Nanobody design against a carrier domain-containing protein

The target is a carrier domain-containing protein from Eubacteriales.

Target sequence: MEEKIKKIVQMALEEVNEDADEVIEYGENTALFGKGEGMDSFSFVTLISNIEEQIQEQFGKEVYLVSDQVYEKKYNPFATIGSLEKYIAEQVQEEA

Starting nanobody, numbered sequentially along the chain: EVQLVESGGGLVQPGGSLRLSCAASGRISNIPVSGWYRQAPGKGRELVAGINSSGRPLGYADSVKGRFTISRDNAKNTLYLQMNSLRPEDTAVYYCAFRERYPRGGRYRYYDYWGQGTLVTVSS

A model of the two together, with the target as the first chain:
Amino acid sequence: MEEKIKKIVQMALEEVNEDADEVIEYGENTALFGKGEGMDSFSFVTLISNIEEQIQEQFGKEVYLVSDQVYEKKYNPFATIGSLEKYIAEQVQEEA
Amino acid sequence: EVQLVESGGGLVQPGGSLRLSCAASGRISNIPVSGWYRQAPGKGRELVAGINSSGRPLGYADSVKGRFTISRDNAKNTLYLQMNSLRPEDTAVYYCAFRERYPRGGRYRYYDYWGQGTLVTVSS
């Protein structure tokens, strides 16, 4: 599961990078989004959309990575690629 | 040619409400993401809200959470931004944007359509 999630994030990042002025390299501690670091906002929401599509395709699950609950947290799961991957793993394992 | 036509901007008092609309003319296919941006005088352009093709919001700027709501009407190909409890710091030119995804050379590429902007002024 963790390897599939890493591949999903890496592939989605590569697709977004095709049109980016500045390429965001894949890396666990790489800043992803926020406080003027990482990718721009439109690229970020594009990345999230691509990841949700891949999760549906590969795991058969609908996940909503950005919700009001996440926006109310005191930490940013979108701060780095590593924190994003951890958050995705939690959402994929969540039971109905 | 695809064009985005924005409407609904204007002058409003603090605490008031406005509803922005963005109608897409022409044919665009495969729009995974669309949204609203704004640019205040002397500042950079910032994302206000994003939404996916199914109408589920993808995020809001912290400064507008709980006050602004993004939505879309797929039957009308129209994107909306409901702005409530407006503040002077919301004064900006608001732009809608649609991001089209298309194949090219065995890969996917993106092309962004932008509206011309609609001015929102919040002042007494």
């Amino acid at each position: 599961m963790e390897e599939k999630i890493k591949k999903i994030v890496q592939m989605a990042l590569e697709e977004v990078n095709e049109d980016a002025d500045e390429v965001i390299e894949y890396g666990e501690n790489t800043a992803l989004f926020g406080k003027g670091e990482g990718m721009d906002s439109f690229s970020f929401v594009t990345l999230i959309s691509n990841i949700e599509e891949q999760i549906q395709e590969q795991f058969g699950k609908e996940v909503y990575l950005v919700s009001d609950q996440v926006y109310e947290k005191k930490y940013n799961p979108f701060a780095t690629i590593g924190s994003l991957e951890k958050y995705i793993a939690e959402q994929v394992q969540e039971e109905a | 040619e695809v064009q985005l036509v924005e409407s609904g901007g204007g002058l409003v008092q603090p605490g008031g409400s406005l509803r922005l609309s963005c109608a897409a003319s022409g044919r665009i296919s495969n729009i995974p993401v669309s949204g609203w941006y704004r640019q205040a005088p002397g500042k950079g352009r910032e994302l206000v809200a994003g939404i996916n093709s199914s109408g589920r919001p993808l995020g809001y700027a912290d400064s507008v959470k709980g006050r602004f709501t993004i939505s879309r009407d797929n039957a009308k190909n129209t994107l909306y931004l409901q702005m409530n409890s407006l503040r002077p710091e919301d004064t900006a030119v608001y732009y809608c944007a649609f991001r089209e995804r298309y194949p090219r050379g065995g890969r996917y590429r993106y092309y962004d359509y932008w509206g011309q902007g609609t001015l929102v002024t919040v002042s007494s």

All structures here were computed, and every change in binding is a prediction rather than a measurement.

The first variant changed N to Y at position 52, in the binder's CDR2, where the asparagine only grazed target E52. The result was a predicted loss. No reliable pose emerged, though a large ring may have been hard to accommodate here.

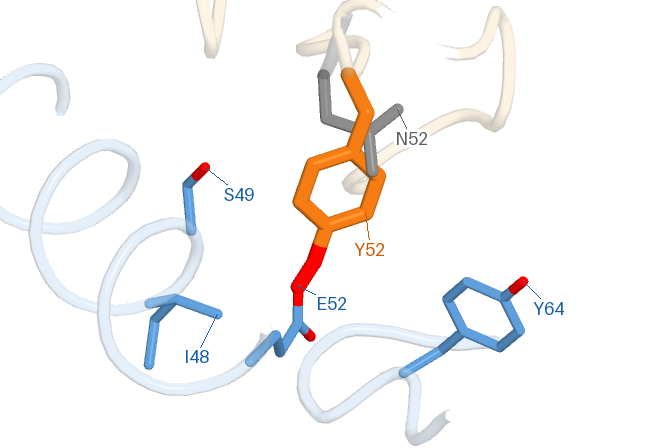
N to Y at position 52, with the old side chain gray, the new one orange, and target I48, S49, E52 and Y64 blue. The close-ups each come from a single predicted structure, whose polar contacts are dashed; some don't hold up in repeat predictions, and the text doesn't count them.

The next variant changed R to H at position 107 and Y to R at position 110, both in CDR3. R107 had formed a salt bridge with target E18. Y110 had packed on target D19 and T46, hydrogen bonding to N50 and, through its backbone, to D19. The pair was expected to reduce affinity. The pose was uncertain, and either the lost bridge or the lost ring could have been responsible.

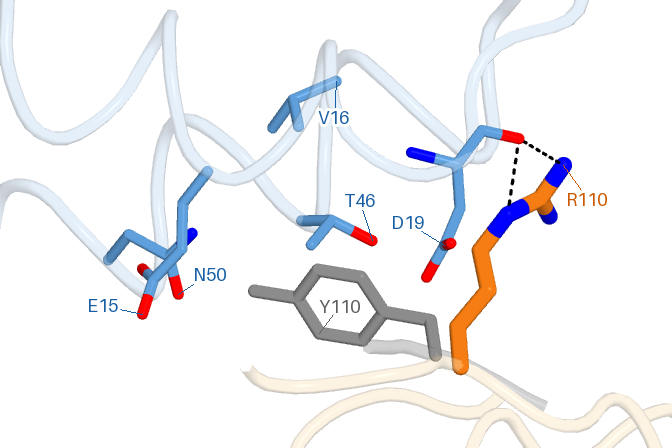
Y to R at position 110, with target D19, T46 and N50.

Y to P at position 110 altered that tyrosine, with its links to target D19, T46 and N50, on its own. This brought a predicted loss and no dependable pose. Proline lacks both an aromatic ring and a backbone NH, so it probably could not reproduce those interactions.

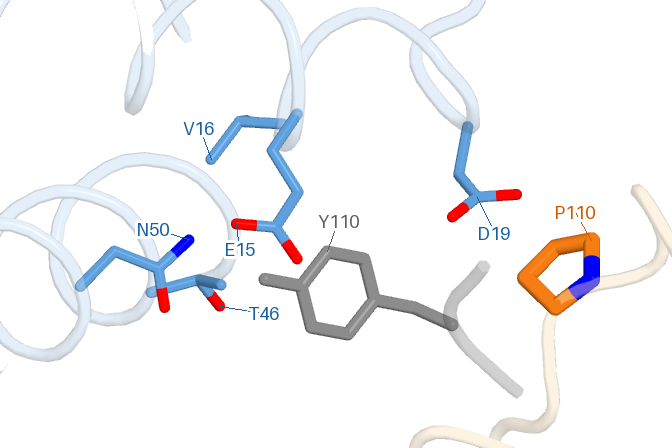
Y to P at position 110, overlaid on the earlier pose, with target D19, T46 and N50.

Y to K at position 111 replaced a CDR3 residue that had no lasting contact with the target. Predicted binding was essentially unchanged, and the starting design remained the running best. The lysine also stayed clear of the target, which likely explains the indifference, despite small contact shifts elsewhere.

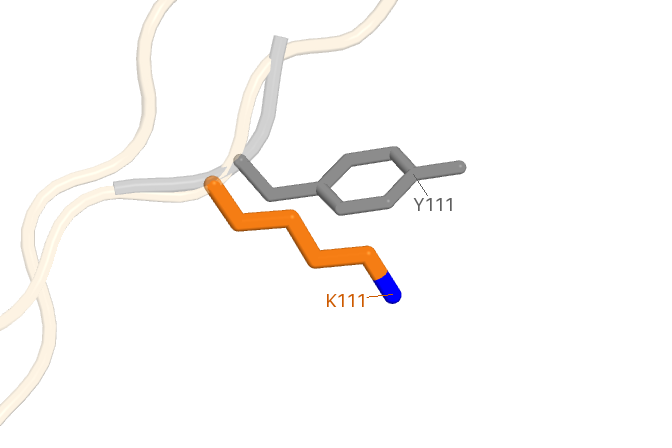
Y to K at position 111, with no target residue close enough to draw.

V to L at position 33, in CDR1, came with L to A at position 58, in CDR2. V33 had rested on target F42, V45 and T46, and L58 on V45 and S49. A loss was predicted. The complex could not be modelled with confidence, but enlarging one side chain while shrinking the other may have spoiled the fit around target V45.

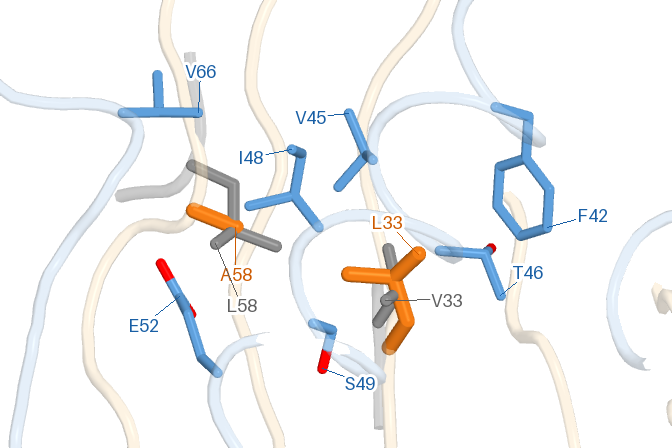
V to L at position 33 and L to A at position 58, with target F42, V45, T46 and S49.

Another CDR3 variant changed R to I at position 104 and Y to H at position 110. R104 had made no steady contact, while Y110 had engaged target D19, T46 and N50. Expected affinity stayed about level, and neither change was kept. I104 remained away from the target. H110 kept the packing and backbone bond, and hydrogen bonded to target E15 and D19 instead of N50, suggesting that another polar ring could serve. Elsewhere, binder R101 gained a salt bridge to target E15, and binder R56 lost one to E52.

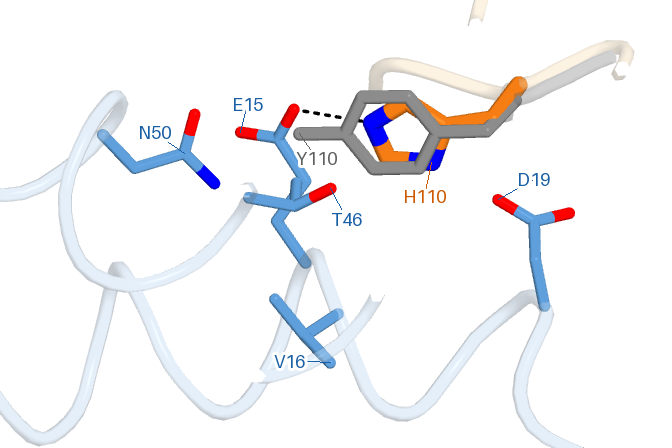
Y to H at position 110, with target E15, D19, T46 and N50.

R to N at position 109 was combined with Y to V at position 110. R109 had packed on target E18 and formed a salt bridge with D19, beside the tyrosine's contacts with D19, T46 and N50. The outcome was a predicted loss, without a trustworthy pose. Shortening both neighbours may have loosened the loop's hold around target D19.

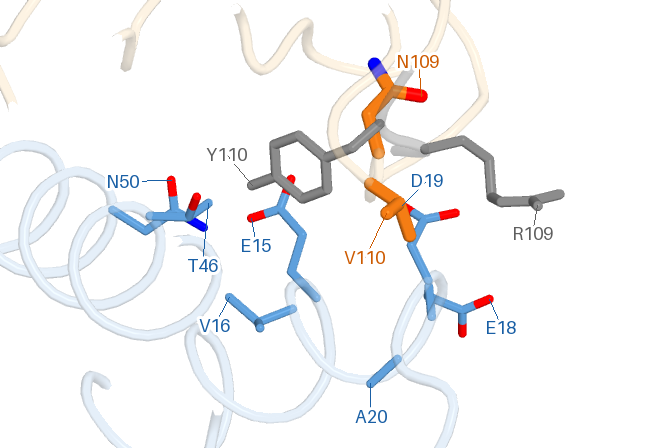
R to N at position 109 and Y to V at position 110, overlaid on the earlier pose, with target E18, D19 and T46.

R to S at position 56, in CDR2, accompanied Y to F at position 110. R56 had formed a salt bridge with target E52 and leaned on Y64, and Y110 had hydrogen bonded to target N50. Together the changes were expected to reduce affinity. No convincing pose was found, and the missing charge and the missing hydroxyl were both plausible causes.

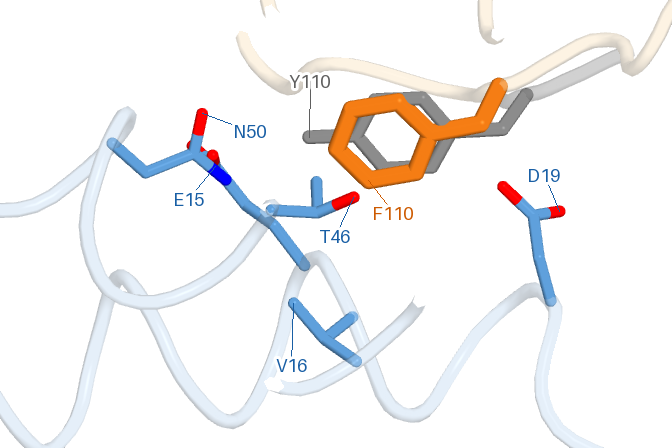
Y to F at position 110, with target D19, T46 and N50.

P to Y at position 32, in CDR1, was tested with A to V at position 97, in CDR3. P32 had only brushed target S49, and A97 had packed on target F42. This was a predicted gain, and the variant became the running best. Y32 lay across target T46, S49 and N50 and hydrogen bonded to the latter two, while V97 still met F42. Binder Y37 lost its hydrogen bond to the F42 backbone, and binder D112 its packing on F42. A ring with a hydroxyl plausibly suited this polar helical surface, although the two changes were not separated.

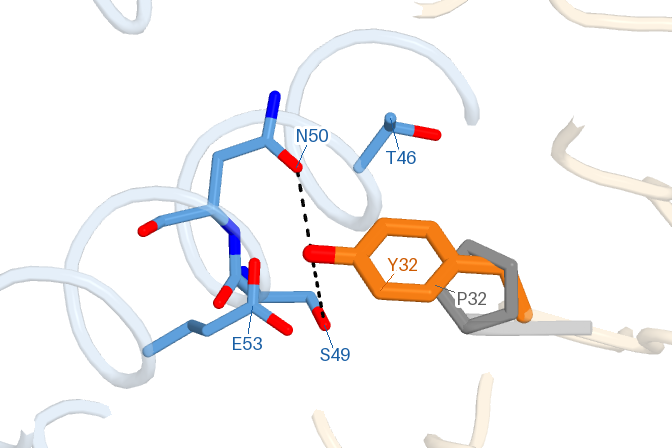
P to Y at position 32, with target T46, S49, N50 and E53.

On this new background, S to T at position 34, in CDR1, was paired with R to S at position 56. S34 had hardly reached target F42, whereas R56 had engaged target E52 and Y64. The variant showed a predicted loss. T34 remained marginal, and S56 still touched Y64 but could not form the salt bridge, the likeliest source of the decline.

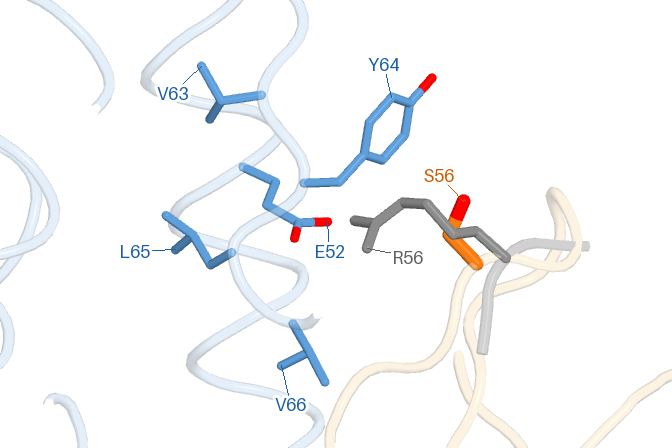
R to S at position 56, with target E52, Y64 and V66.

S to V at position 34 and R to T at position 56 revisited the serine near target F42 and the arginine on E52 and Y64. The predicted loss was large, and the pose unresolved. Threonine also lacks arginine's charge and reach, but the contacts did not explain why this pair fared so much worse.

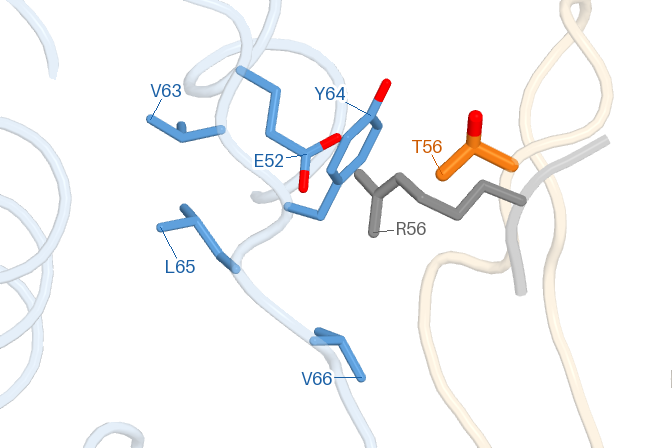
R to T at position 56, with target E52, Y64 and V66.

Y to V at position 32 came with R to K at position 99, in CDR3. Y32 had covered target T46, S49 and N50, and R99 had packed on target F42 and hydrogen bonded to T46. These changes were expected to reduce affinity. V32 scarcely reached S49, and K99 packed on F42 and T46 without the hydrogen bond. New contacts from binder R101 and Y110 to target E15 apparently could not compensate.

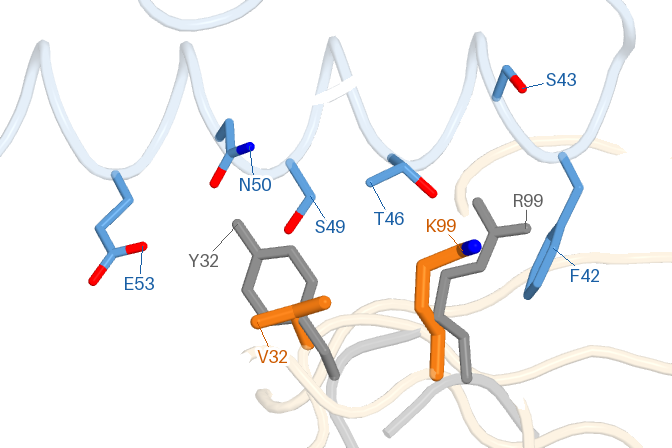
Y to V at position 32 and R to K at position 99, with target F42, T46, S49 and N50.

P to T at position 57, in CDR2, was joined by R to L at position 99. P57 had just skimmed target V66, while R99 had contacted target F42 and T46. A large loss was predicted, with no credible pose. Leucine's side chain cannot hydrogen bond to T46, and removing the proline may also have loosened CDR2.

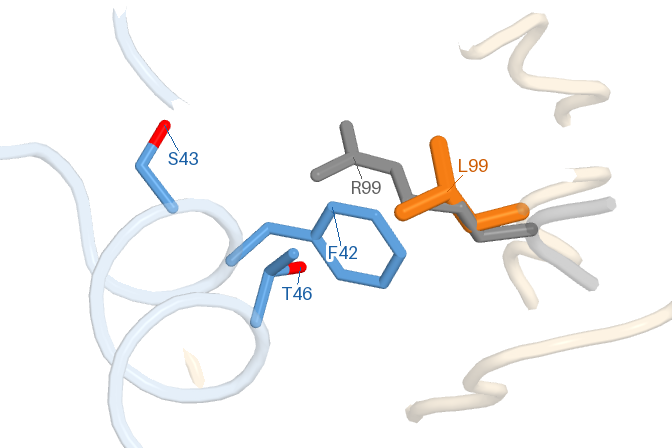
R to L at position 99, with target F42, S43 and T46.

R to W at position 56 was tried with Y to H at position 110. The arginine had met target E52 and Y64, and the tyrosine target D19, T46 and N50. This was expected to reduce affinity greatly, and the pose was unreliable. Since H110 had been tolerated in an earlier background, suspicion fell on the bulky, uncharged tryptophan.

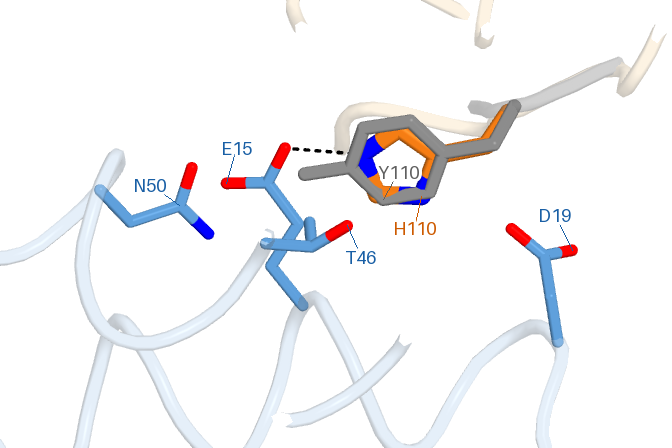
Y to H at position 110, with target E15, D19, T46 and N50.

R to K at position 107 and R to H at position 109 altered the arginines that formed salt bridges with target E18 and D19, respectively. A predicted gain made this the running best. K107 kept the E18 bridge, while H109 packed on E18 and D19 and hydrogen bonded to D19. Binder R101 and Y110 also engaged target E15. The loop may have settled better on this acidic patch, though similar E15 contacts had appeared in unimproved variants.

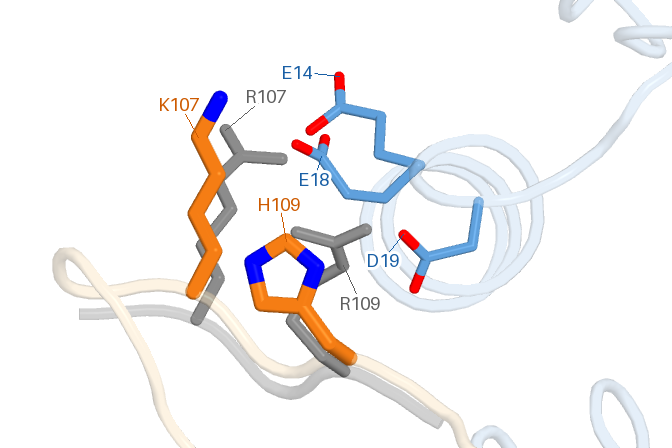
R to K at position 107 and R to H at position 109, with target E14, E18 and D19.

G to L at position 59, in CDR2, replaced a residue that only grazed target V66 and Y71. It was expected to enhance affinity and joined the running best. L59 packed on target F33, S41 and V45, probably covering a largely nonpolar surface that glycine could not reach. Binder L58 also reached target I48 and binder Y32 shifted toward E53, while binder R101 lost its bridge to E53 and Y110 its bond to N50.

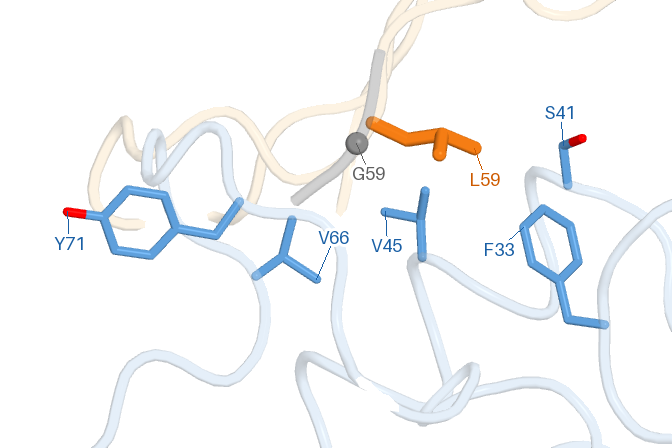
G to L at position 59, with target F33, S41 and V45.

D to V at position 112, in CDR3, replaced an aspartate that by then barely met target F42. The result was a predicted loss. V112 made no steady contact, and binder Y32, R56 and L58 each lost an interaction, though Y32 and R99 gained others. The aspartate may have supported the loop's shape, but the contacts gave no clear explanation.

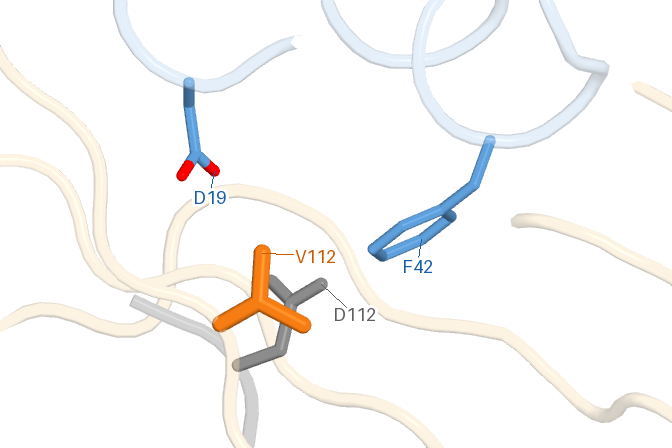
D to V at position 112, with target D19 and F42.

The overall best design carried Y32, L59, V97, K107 and H109. It had a confidently modelled interface and a large predicted gain over the start.

Final sequence: EVQLVESGGGLVQPGGSLRLSCAASGRISNIYVSGWYRQAPGKGRELVAGINSSGRPLLYADSVKGRFTISRDNAKNTLYLQMNSLRPEDTAVYYCVFRERYPRGGKYHYYDYWGQGTLVTVSS

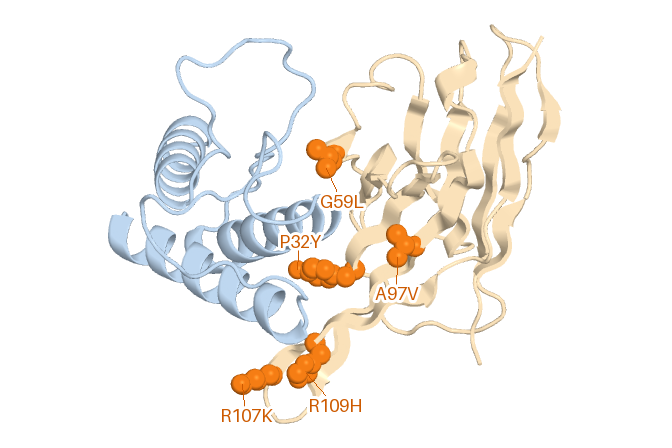
The whole final complex, with the target pale blue, the binder pale orange and the changed side chains as orange spheres.

For this target, the predictions favor nonpolar packing bordered by polar contacts. Binder V33, Y37, L47 and V97 covered target F42, while L58 and L59 extended the packing across V45, I48 and F33. Polar rings suited binder position 32, beside target N50 and E53, and position 110, beside E15 and T46. The acidic surface was matched by positive side chains at binder positions 56, 101 and 107, facing target E52, E15 and E18, though histidine sufficed at 109 against D19. Binder R99 both packed on target F42 and hydrogen bonded to T46.

The predictions argue against tyrosine at binder position 52, proline at 110 and valine at 112. They also discourage replacing R56 or R99, shrinking Y32, or disturbing V33 and L58, with the caution that those changes were only tested in pairs.